Minibinder variants against a Bacillaceae Coat F domain-containing protein

The target is a Coat F domain-containing protein from Bacillaceae, or possibly one domain of it: MHILPAADLGIMAQHLSAHKGIIRKLNIYQRMVQSSELKKIISQQANAMQGHVHIMLAFIDPAFHDPIEVPPLYVFEEKGYENWQSGNAGENDQWIALETHSTAKQMAGNNFSSALMMQDLAVRNAHVEMALQQTELLRRYEAFLEETGWMYVPQSDIRSQQDTYRHFYQAFYS

Starting minibinder: GLRELVEELAESAERGGPNVPELIERIARAAKASERPGNQYIAAMVWIDKEARERGLEDKAPDLHRQVIDAYVRA

Backbone model:
Amino acid sequence: MHILPAADLGIMAQHLSAHKGIIRKLNIYQRMVQSSELKKIISQQANAMQGHVHIMLAFIDPAFHDPIEVPPLYVFEEKGYENWQSGNAGENDQWIALETHSTAKQMAGNNFSSALMMQDLAVRNAHVEMALQQTELLRRYEAFLEETGWMYVPQSDIRSQQDTYRHFYQAFYS
Amino acid sequence: GLRELVEELAESAERGGPNVPELIERIARAAKASERPGNQYIAAMVWIDKEARERGLEDKAPDLHRQVIDAYVRA
């Protein structure tokens, strides 16, 4: 891979700048949170984003000729977390969990939107995979927020679902 | 495996040990010879970052990255 399309290079430059700020933020958060489970998810996200930086730099380096693949998310998992002390949630845990949840959502959307604008297929496919990794991290934050009671998910009702089904079934099959 | 070689690299770099160049070559060859070289190369780079942070060796990580890159491209 010698020369990138200009759009691919420019978009990755913007992503690299954002990654520098976000990774620093996530590393600061790791030191502030008390929940070992929250710290684990934040560490996974920071490690994954550092890997995404190395992937983008490899695409940009004209001397790097080998194929690049996004490693599976489990490569970024922490080991030894079972030795971390459990404790009450710290005063910062809730707002950090909500903020990192939002960060994962935004990064997933940004990566997928950027992939659609890229012309190099390897670069595009890597950014789709990076988006999927942030989506899985989003799910992990949501599970944590639900277990702690820090996420409210309003529910619909059966009548509304039945009415919606009937309306659209008639729209397609009448 | 490759993760353990990176751990050894970090330990050696921390002590100023003379085997850093040999460990760099072993890491690069192991990644290149694997079923998924690009996957393993990126994993090695991330694991270097993690080990350096845990050991307070962040100032050494760029040099270790450069050495792995050079060795991997040569392989």
């Amino acid at each position: 891979m010698h020369i990138l399309p200009a759009a691919d290079l420019g978009i990755m430059a913007q992503h690299l700048s954002a990654h520098k700020g976000i990774i620093r933020k996530l590393n600061i958060y790791q030191r502030m949170v008390q929940s070992s489970e929250l710290k684990k998810i934040i560490s996974q996200q920071a490690n994954a984003m550092q890997g995404h930086v190395h992937i983008m730099l490899a695409f940009i380096d004209p001397a790097f000729h080998d194929p690049i693949e996004v490693p599976p998310l489990y490569v970024f998992e922490e080991k030894g977390y079972e030795n971390w002390q459990s404790g009450n949630a710290g005063e910062n845990d809730q707002w950090i969990a909500l903020e990192t949840h939002s960060t994962a959502k935004q990064m997933a959307g940004n990566n997928f939107s950027s992939a659609l604008m890229m012309q190099d297929l390897a670069v595009r496919n890597a950014h789709v995979e990076m988006a999927l990794q942030q989506t899985e991290l989003l799910r992990r934050y949501e599970a944590f927020l639900e277990e702690t009671g820090w996420m409210y998910v309003p529910q619909s009702d059966i009548r509304s679902q039945q009415d919606t089904y009937r309306h659209f079934y008639q729209a397609f099959y009448s | 495996g490759l993760r353990e070689l990176v751990e050894e690299l970090a330990e050696s770099a921390e002590r100023g040990g003379p085997n850093v160049p040999e460990l760099i070559e072993r890491i690069a060859r192991a990644a290149k010879a694997s079923e998924r070289p690009g996957n393993q190369y990126i994993a090695a780079m991330v694991w270097i970052d993690k080990e350096a942070r845990e050991r307070g060796l962040e100032d050494k990580a760029p040099d270790l990255h450069r050495q792995v890159i050079d060795a991997y491209v040569r392989a």

All structures and binding outcomes described here are computed predictions, not measurements.

Mutation I42H greatly weakens predicted binding relative to the starting design, which is the first template. Ile42, on binder helix 3, nestles against the target's Gly51, His54, Ile55 and Pro71. With histidine there, the binder cannot be placed reliably, which suggests that a polar ring suits this largely nonpolar patch poorly.

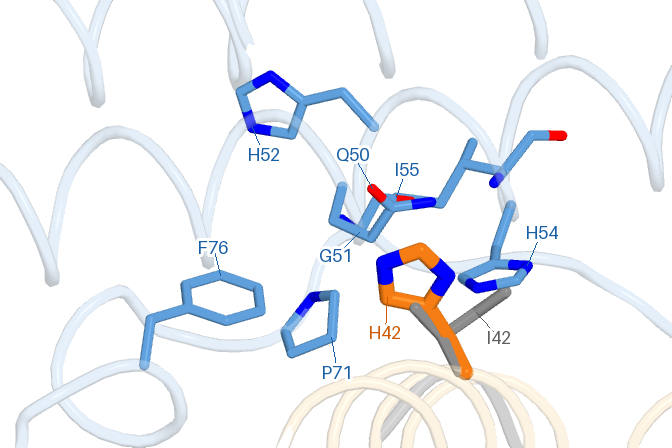
I42H laid onto the template's pose near target His54, Ile55 and Pro71, with the old side chain gray, the new one orange and target residues blue. These views use one predicted model apiece and draw its polar contacts as dashes; the text follows the consensus of the predictions, so the two can differ.

I42K, at the same position, strongly disfavors predicted binding. Again no dependable pose emerges, probably because lysine brings a charge where isoleucine offers a hydrophobic surface. Ile42 stays.

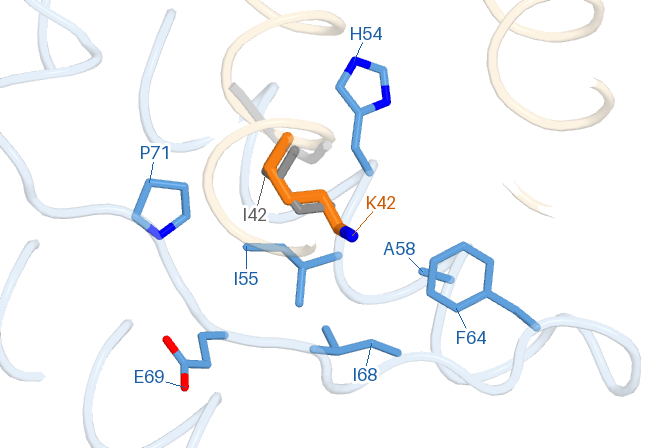
I42K with target His54, Ile55, Ala58 and Pro71.

The predicted outcome of Y41M is essentially no change. Methionine on helix 3 lies against the target's Phe64 as tyrosine does, and binder Ile69 also comes to rest on that ring. An aromatic side chain seems optional here, but the template keeps Tyr41.

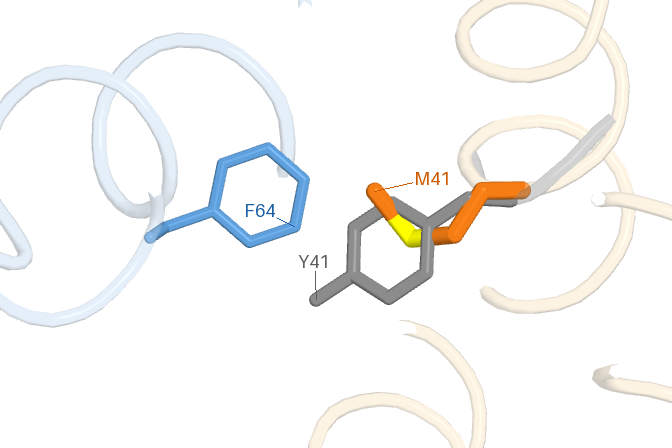
Y41M with target Phe64.

The N39M variant's modelled affinity is higher than the template's. Asn39 on helix 3 meets only the target's Pro71, whereas methionine spans Glu69, Pro71 and Pro72 of that loop, although binder Ile42 loses touch with target Gly51. A flexible nonpolar chain plausibly suits the proline rings better than an amide does. This variant becomes the template.

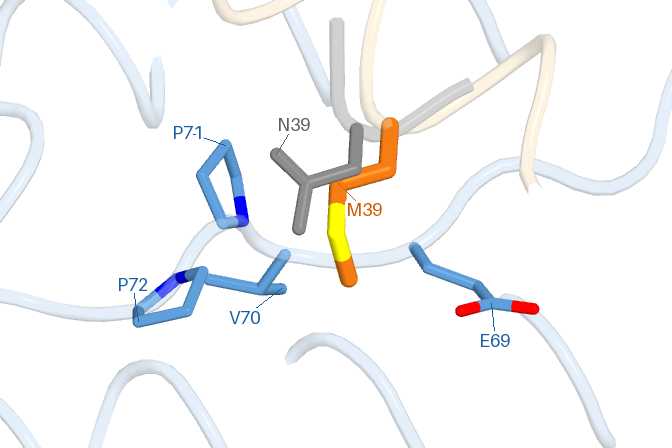
N39M with target Glu69, Val70, Pro71 and Pro72.

M45Q amounts to a neutral change in predicted binding. Both side chains lean from helix 3 onto the target's His54, so this contact appears to tolerate a polar group of similar length. Binder Trp47 gains a hydrogen bond to the backbone of target Val75, without evident benefit. Met45 is retained.

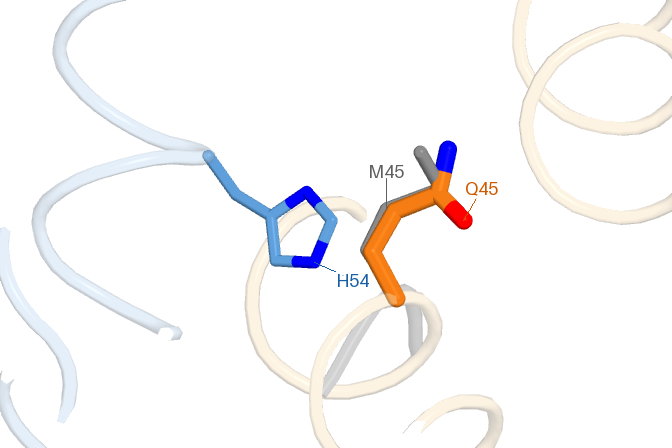
M45Q with target His54.

With G38Q, predicted binding weakens. Gly38 on helix 3 only grazes the target's Pro67, while glutamine presses against Pro67, Ile68 and Glu69. The added contact may really be crowding, at a spot where glycine lets the target loop approach closely.

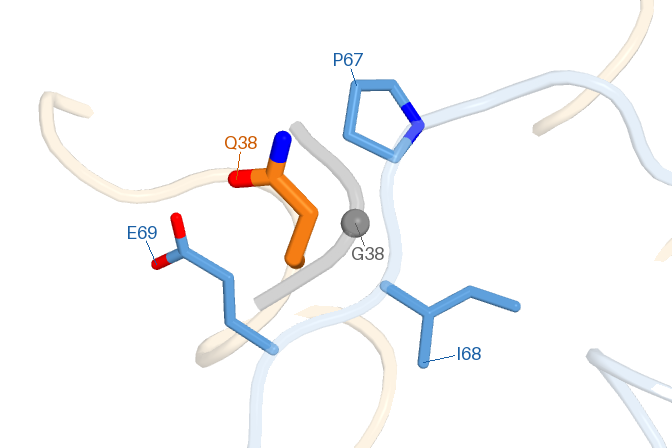
G38Q with target Pro67, Ile68 and Glu69.

G38Y strongly disfavors modelled binding. Tyrosine reaches the same loop residues plus the target's Ala58 and Phe64. Farther along the helix, binder Ile42 and Val46 gain contacts, but Trp47 leaves target Val75 and Arg53 loses its hydrogen bond to target Asn47. Bulk here probably shifts how the whole helix sits. Gly38 stays.

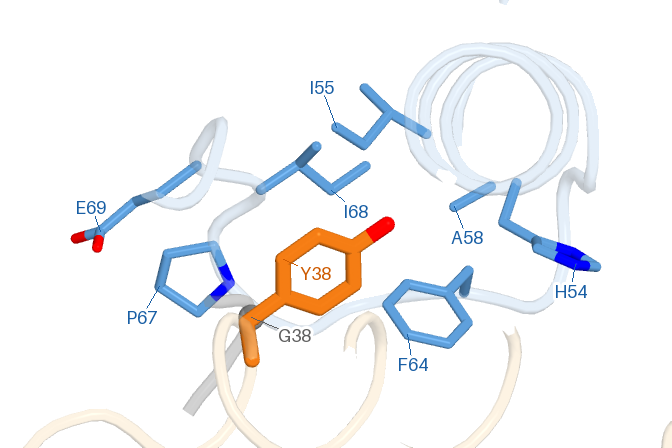
G38Y with target Ala58, Phe64, Pro67, Ile68 and Glu69.

The computed outcome of I69R is an improvement. Ile69 on binder helix 4 scarcely reaches the target's Asp61, whereas arginine forms a salt bridge with it. Binder Trp47 also gains a hydrogen bond to the target's Val75 backbone, and binder Lys50 settles against target Glu78. The new charge pair is the likeliest cause, and Arg69 joins the template.

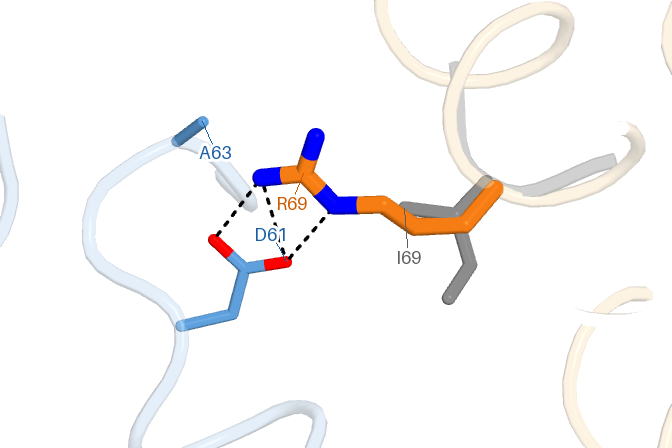
I69R with target Asp61 and Ala63.

The D49N variant's expected affinity is lower than the template's. Like aspartate, asparagine at this helix 3 position rests on the target's Gln50 and hydrogen-bonds to His54, so the local contacts do not explain the drop. A carboxylate may be the better partner for that histidine, and the loss of binder Trp47's hydrogen bond to target Val75 could contribute.

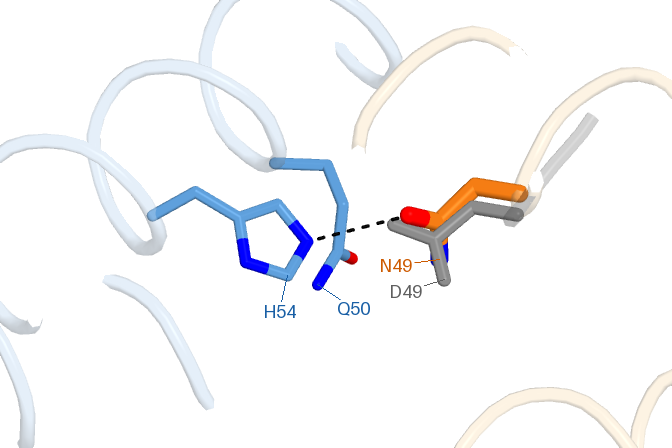
D49N with target Gln50 and His54.

E7Q comes out as neutral in the predictions. Glu7 on binder helix 1 forms a salt bridge with the target's Lys79, while glutamine makes no lasting contact. That bridge seems to be worth little, as is common for charge pairs exposed to water. The template is unchanged.

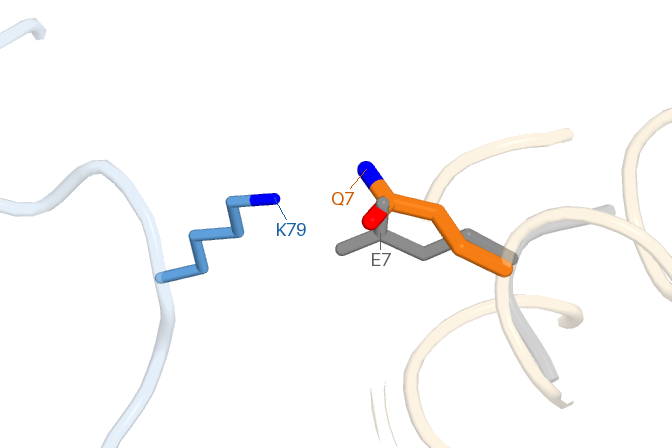
E7Q with target Lys79.

Mutation Y72R sharply weakens predicted binding. Tyr72 on helix 4 lies against the target's Phe64 and Asp66 and hydrogen-bonds to the latter. Arginine makes a salt bridge with Asp66 but gives up Phe64, and binder Lys50 loses its packing against target Glu78. A charge pair apparently cannot replace the contact between aromatic rings, and Tyr72 stays.

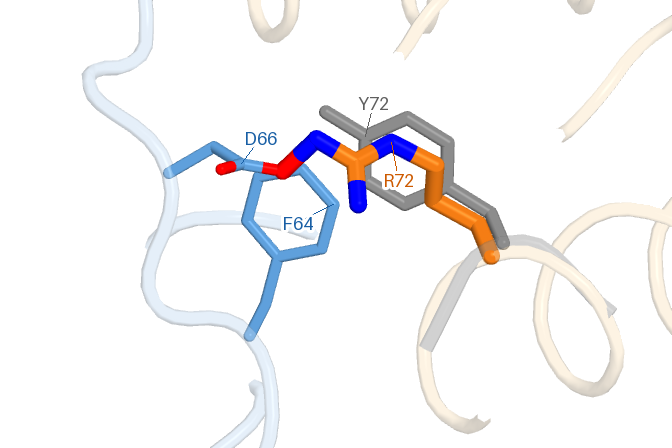
Y72R with target Phe64 and Asp66.

D49T disfavors computed binding. Threonine only brushes the target's Gln50 and His54, and the hydrogen bond to His54 disappears. Its hydroxyl probably sits too close to the backbone to reach as aspartate does.

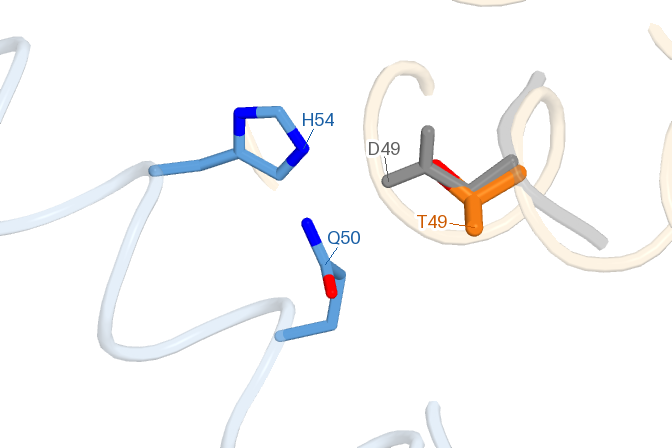
D49T with target Gln50 and His54.

The predicted result of D49M is a large loss. The binder adopts a different pose, with Met49 against the target's Glu69 and Pro72 instead of Gln50 and His54. Taken together, the replacements suggest that the carboxylate of Asp49 helps hold helix 3 in register, and the template keeps it.

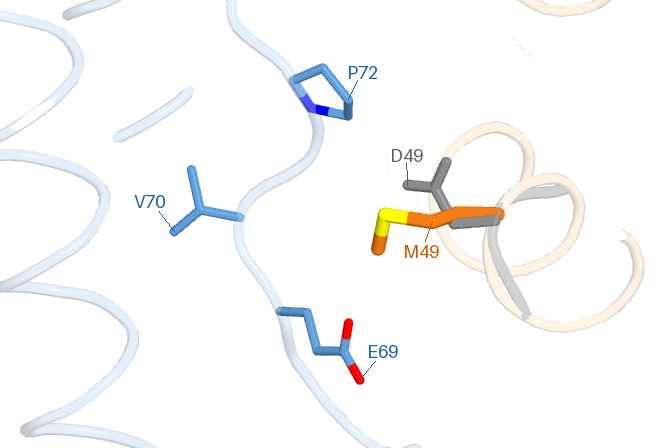
D49M with the old binder laid onto the new pose, near target Glu69, Val70 and Pro72.

The R69A variant's modelled affinity is far lower than the template's. Alanine loses the salt bridge to target Asp61 and makes no persistent contact in its place, which supports the view that this charge pair matters.

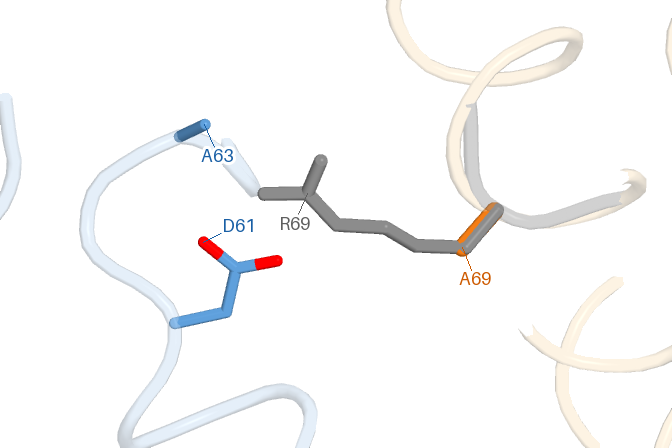
R69A with target Asp61 and Ala63.

R69E is a major setback for predicted binding. Glutamate puts a negative charge beside the target's Asp61, presumably turning attraction into repulsion. Since alanine also fares badly, losing the bridge may account for much of the damage. Arg69 stays.

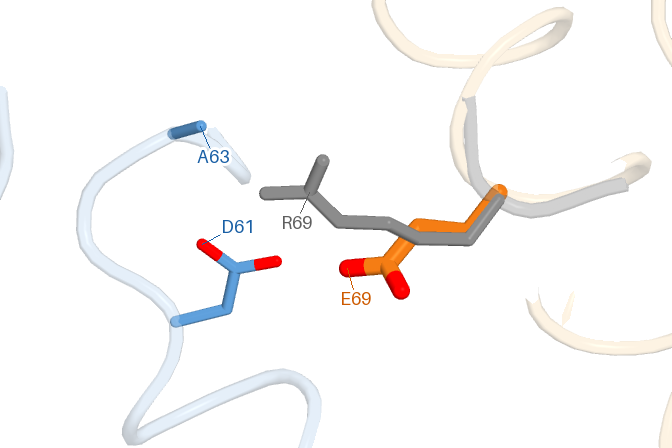
R69E with target Asp61 and Ala63.

With K50M, predicted binding improves greatly. Lys50 on helix 3 hydrogen-bonds to the target's Glu77 backbone and lies along Glu78. Methionine drops the hydrogen bond, keeps Glu78 and adds target Asn47. Meanwhile binder Val46 gains contact with target Gln50 and Gly51, and binder Glu7 packs against target Lys79. An uncharged chain is cheaper to bury and may let the helices sit closer, even beside acidic residues. Met50 enters the template.

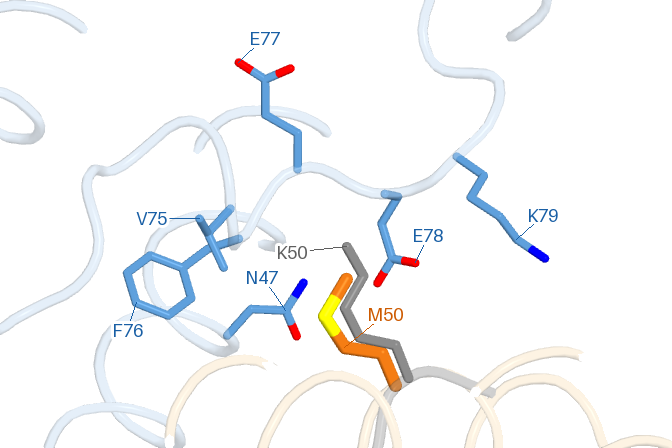
K50M with target Asn47, Phe76, Glu77 and Glu78.

M39S has a neutral influence on predicted binding. Serine merely skims the target loop from Glu69 to Pro72, where methionine packs. Binder Val46 also loses target Gln50 and Gly51, and binder Tyr72 loses its hydrogen bond to target Asp66. The contacts do not explain why this costs so little, and the earlier gain from N39M may owe as much to removing asparagine as to adding methionine. Met39 is kept.

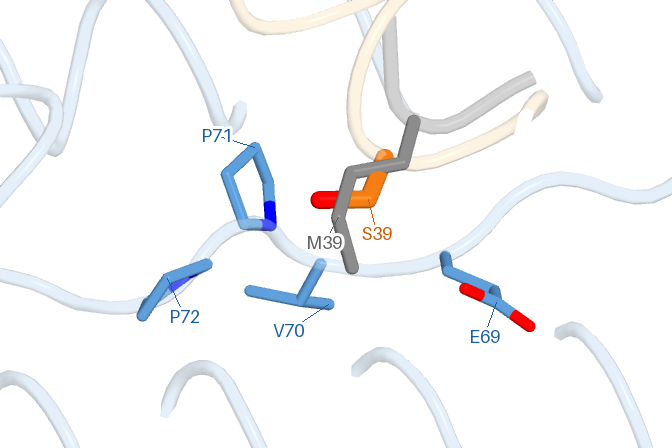
M39S with target Glu69, Val70, Pro71 and Pro72.

The computed outcome of E7D is no appreciable change. The shorter aspartate keeps the salt bridge to target Lys79 but no longer packs against it. As with E7Q, the position looks tolerant, and Glu7 remains.

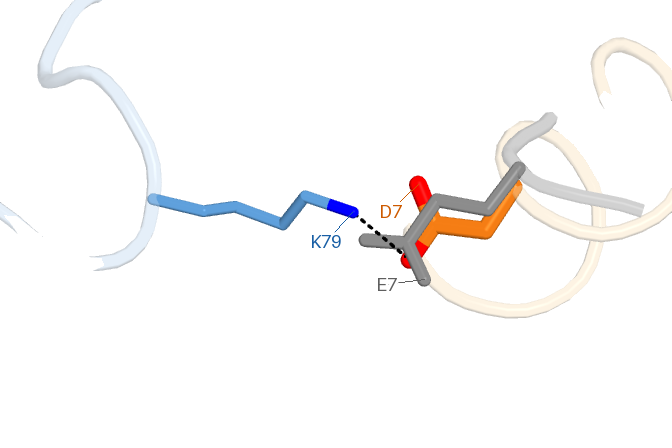
E7D with target Lys79.

The best design overall is N39M/K50M/I69R, with a confidently modelled interface and predicted binding far better than the starting design's: GLRELVEELAESAERGGPNVPELIERIARAAKASERPGMQYIAAMVWIDMEARERGLEDKAPDLHRQVRDAYVRA

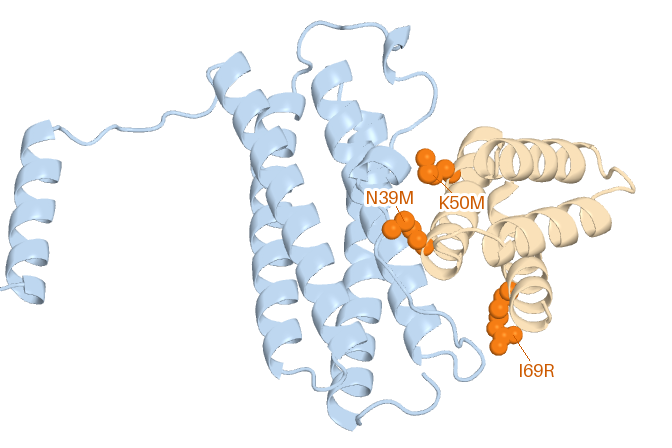
The final complex, with the target pale blue, the binder pale orange and the side chains that differ from the start as orange spheres.

The predictions favor a binder that lays helix 3 along the target helix bearing Asn47, Gln50, Gly51, His54 and Ile55. On the binder's side, they prefer hydrophobic Ile42 against target Ile55 and Pro71, the carboxylate of Asp49 at target His54, and methionine over lysine at position 50. Glycine at 38 appears to leave room for the neighboring target loop. On helix 4 they favor a long, positive side chain at 69 to pair with target Asp61, and aromatic Tyr72 against target Phe64.

Binder positions 7, 41 and 45 accept the substitutions tried, and position 39 does about as well with serine as with methionine. The changes to avoid, by these predictions, are polar or charged groups at 42, bulk at 38, replacing the aspartate at 49, a small or acidic residue at 69, and trading the ring at 72 for a salt bridge.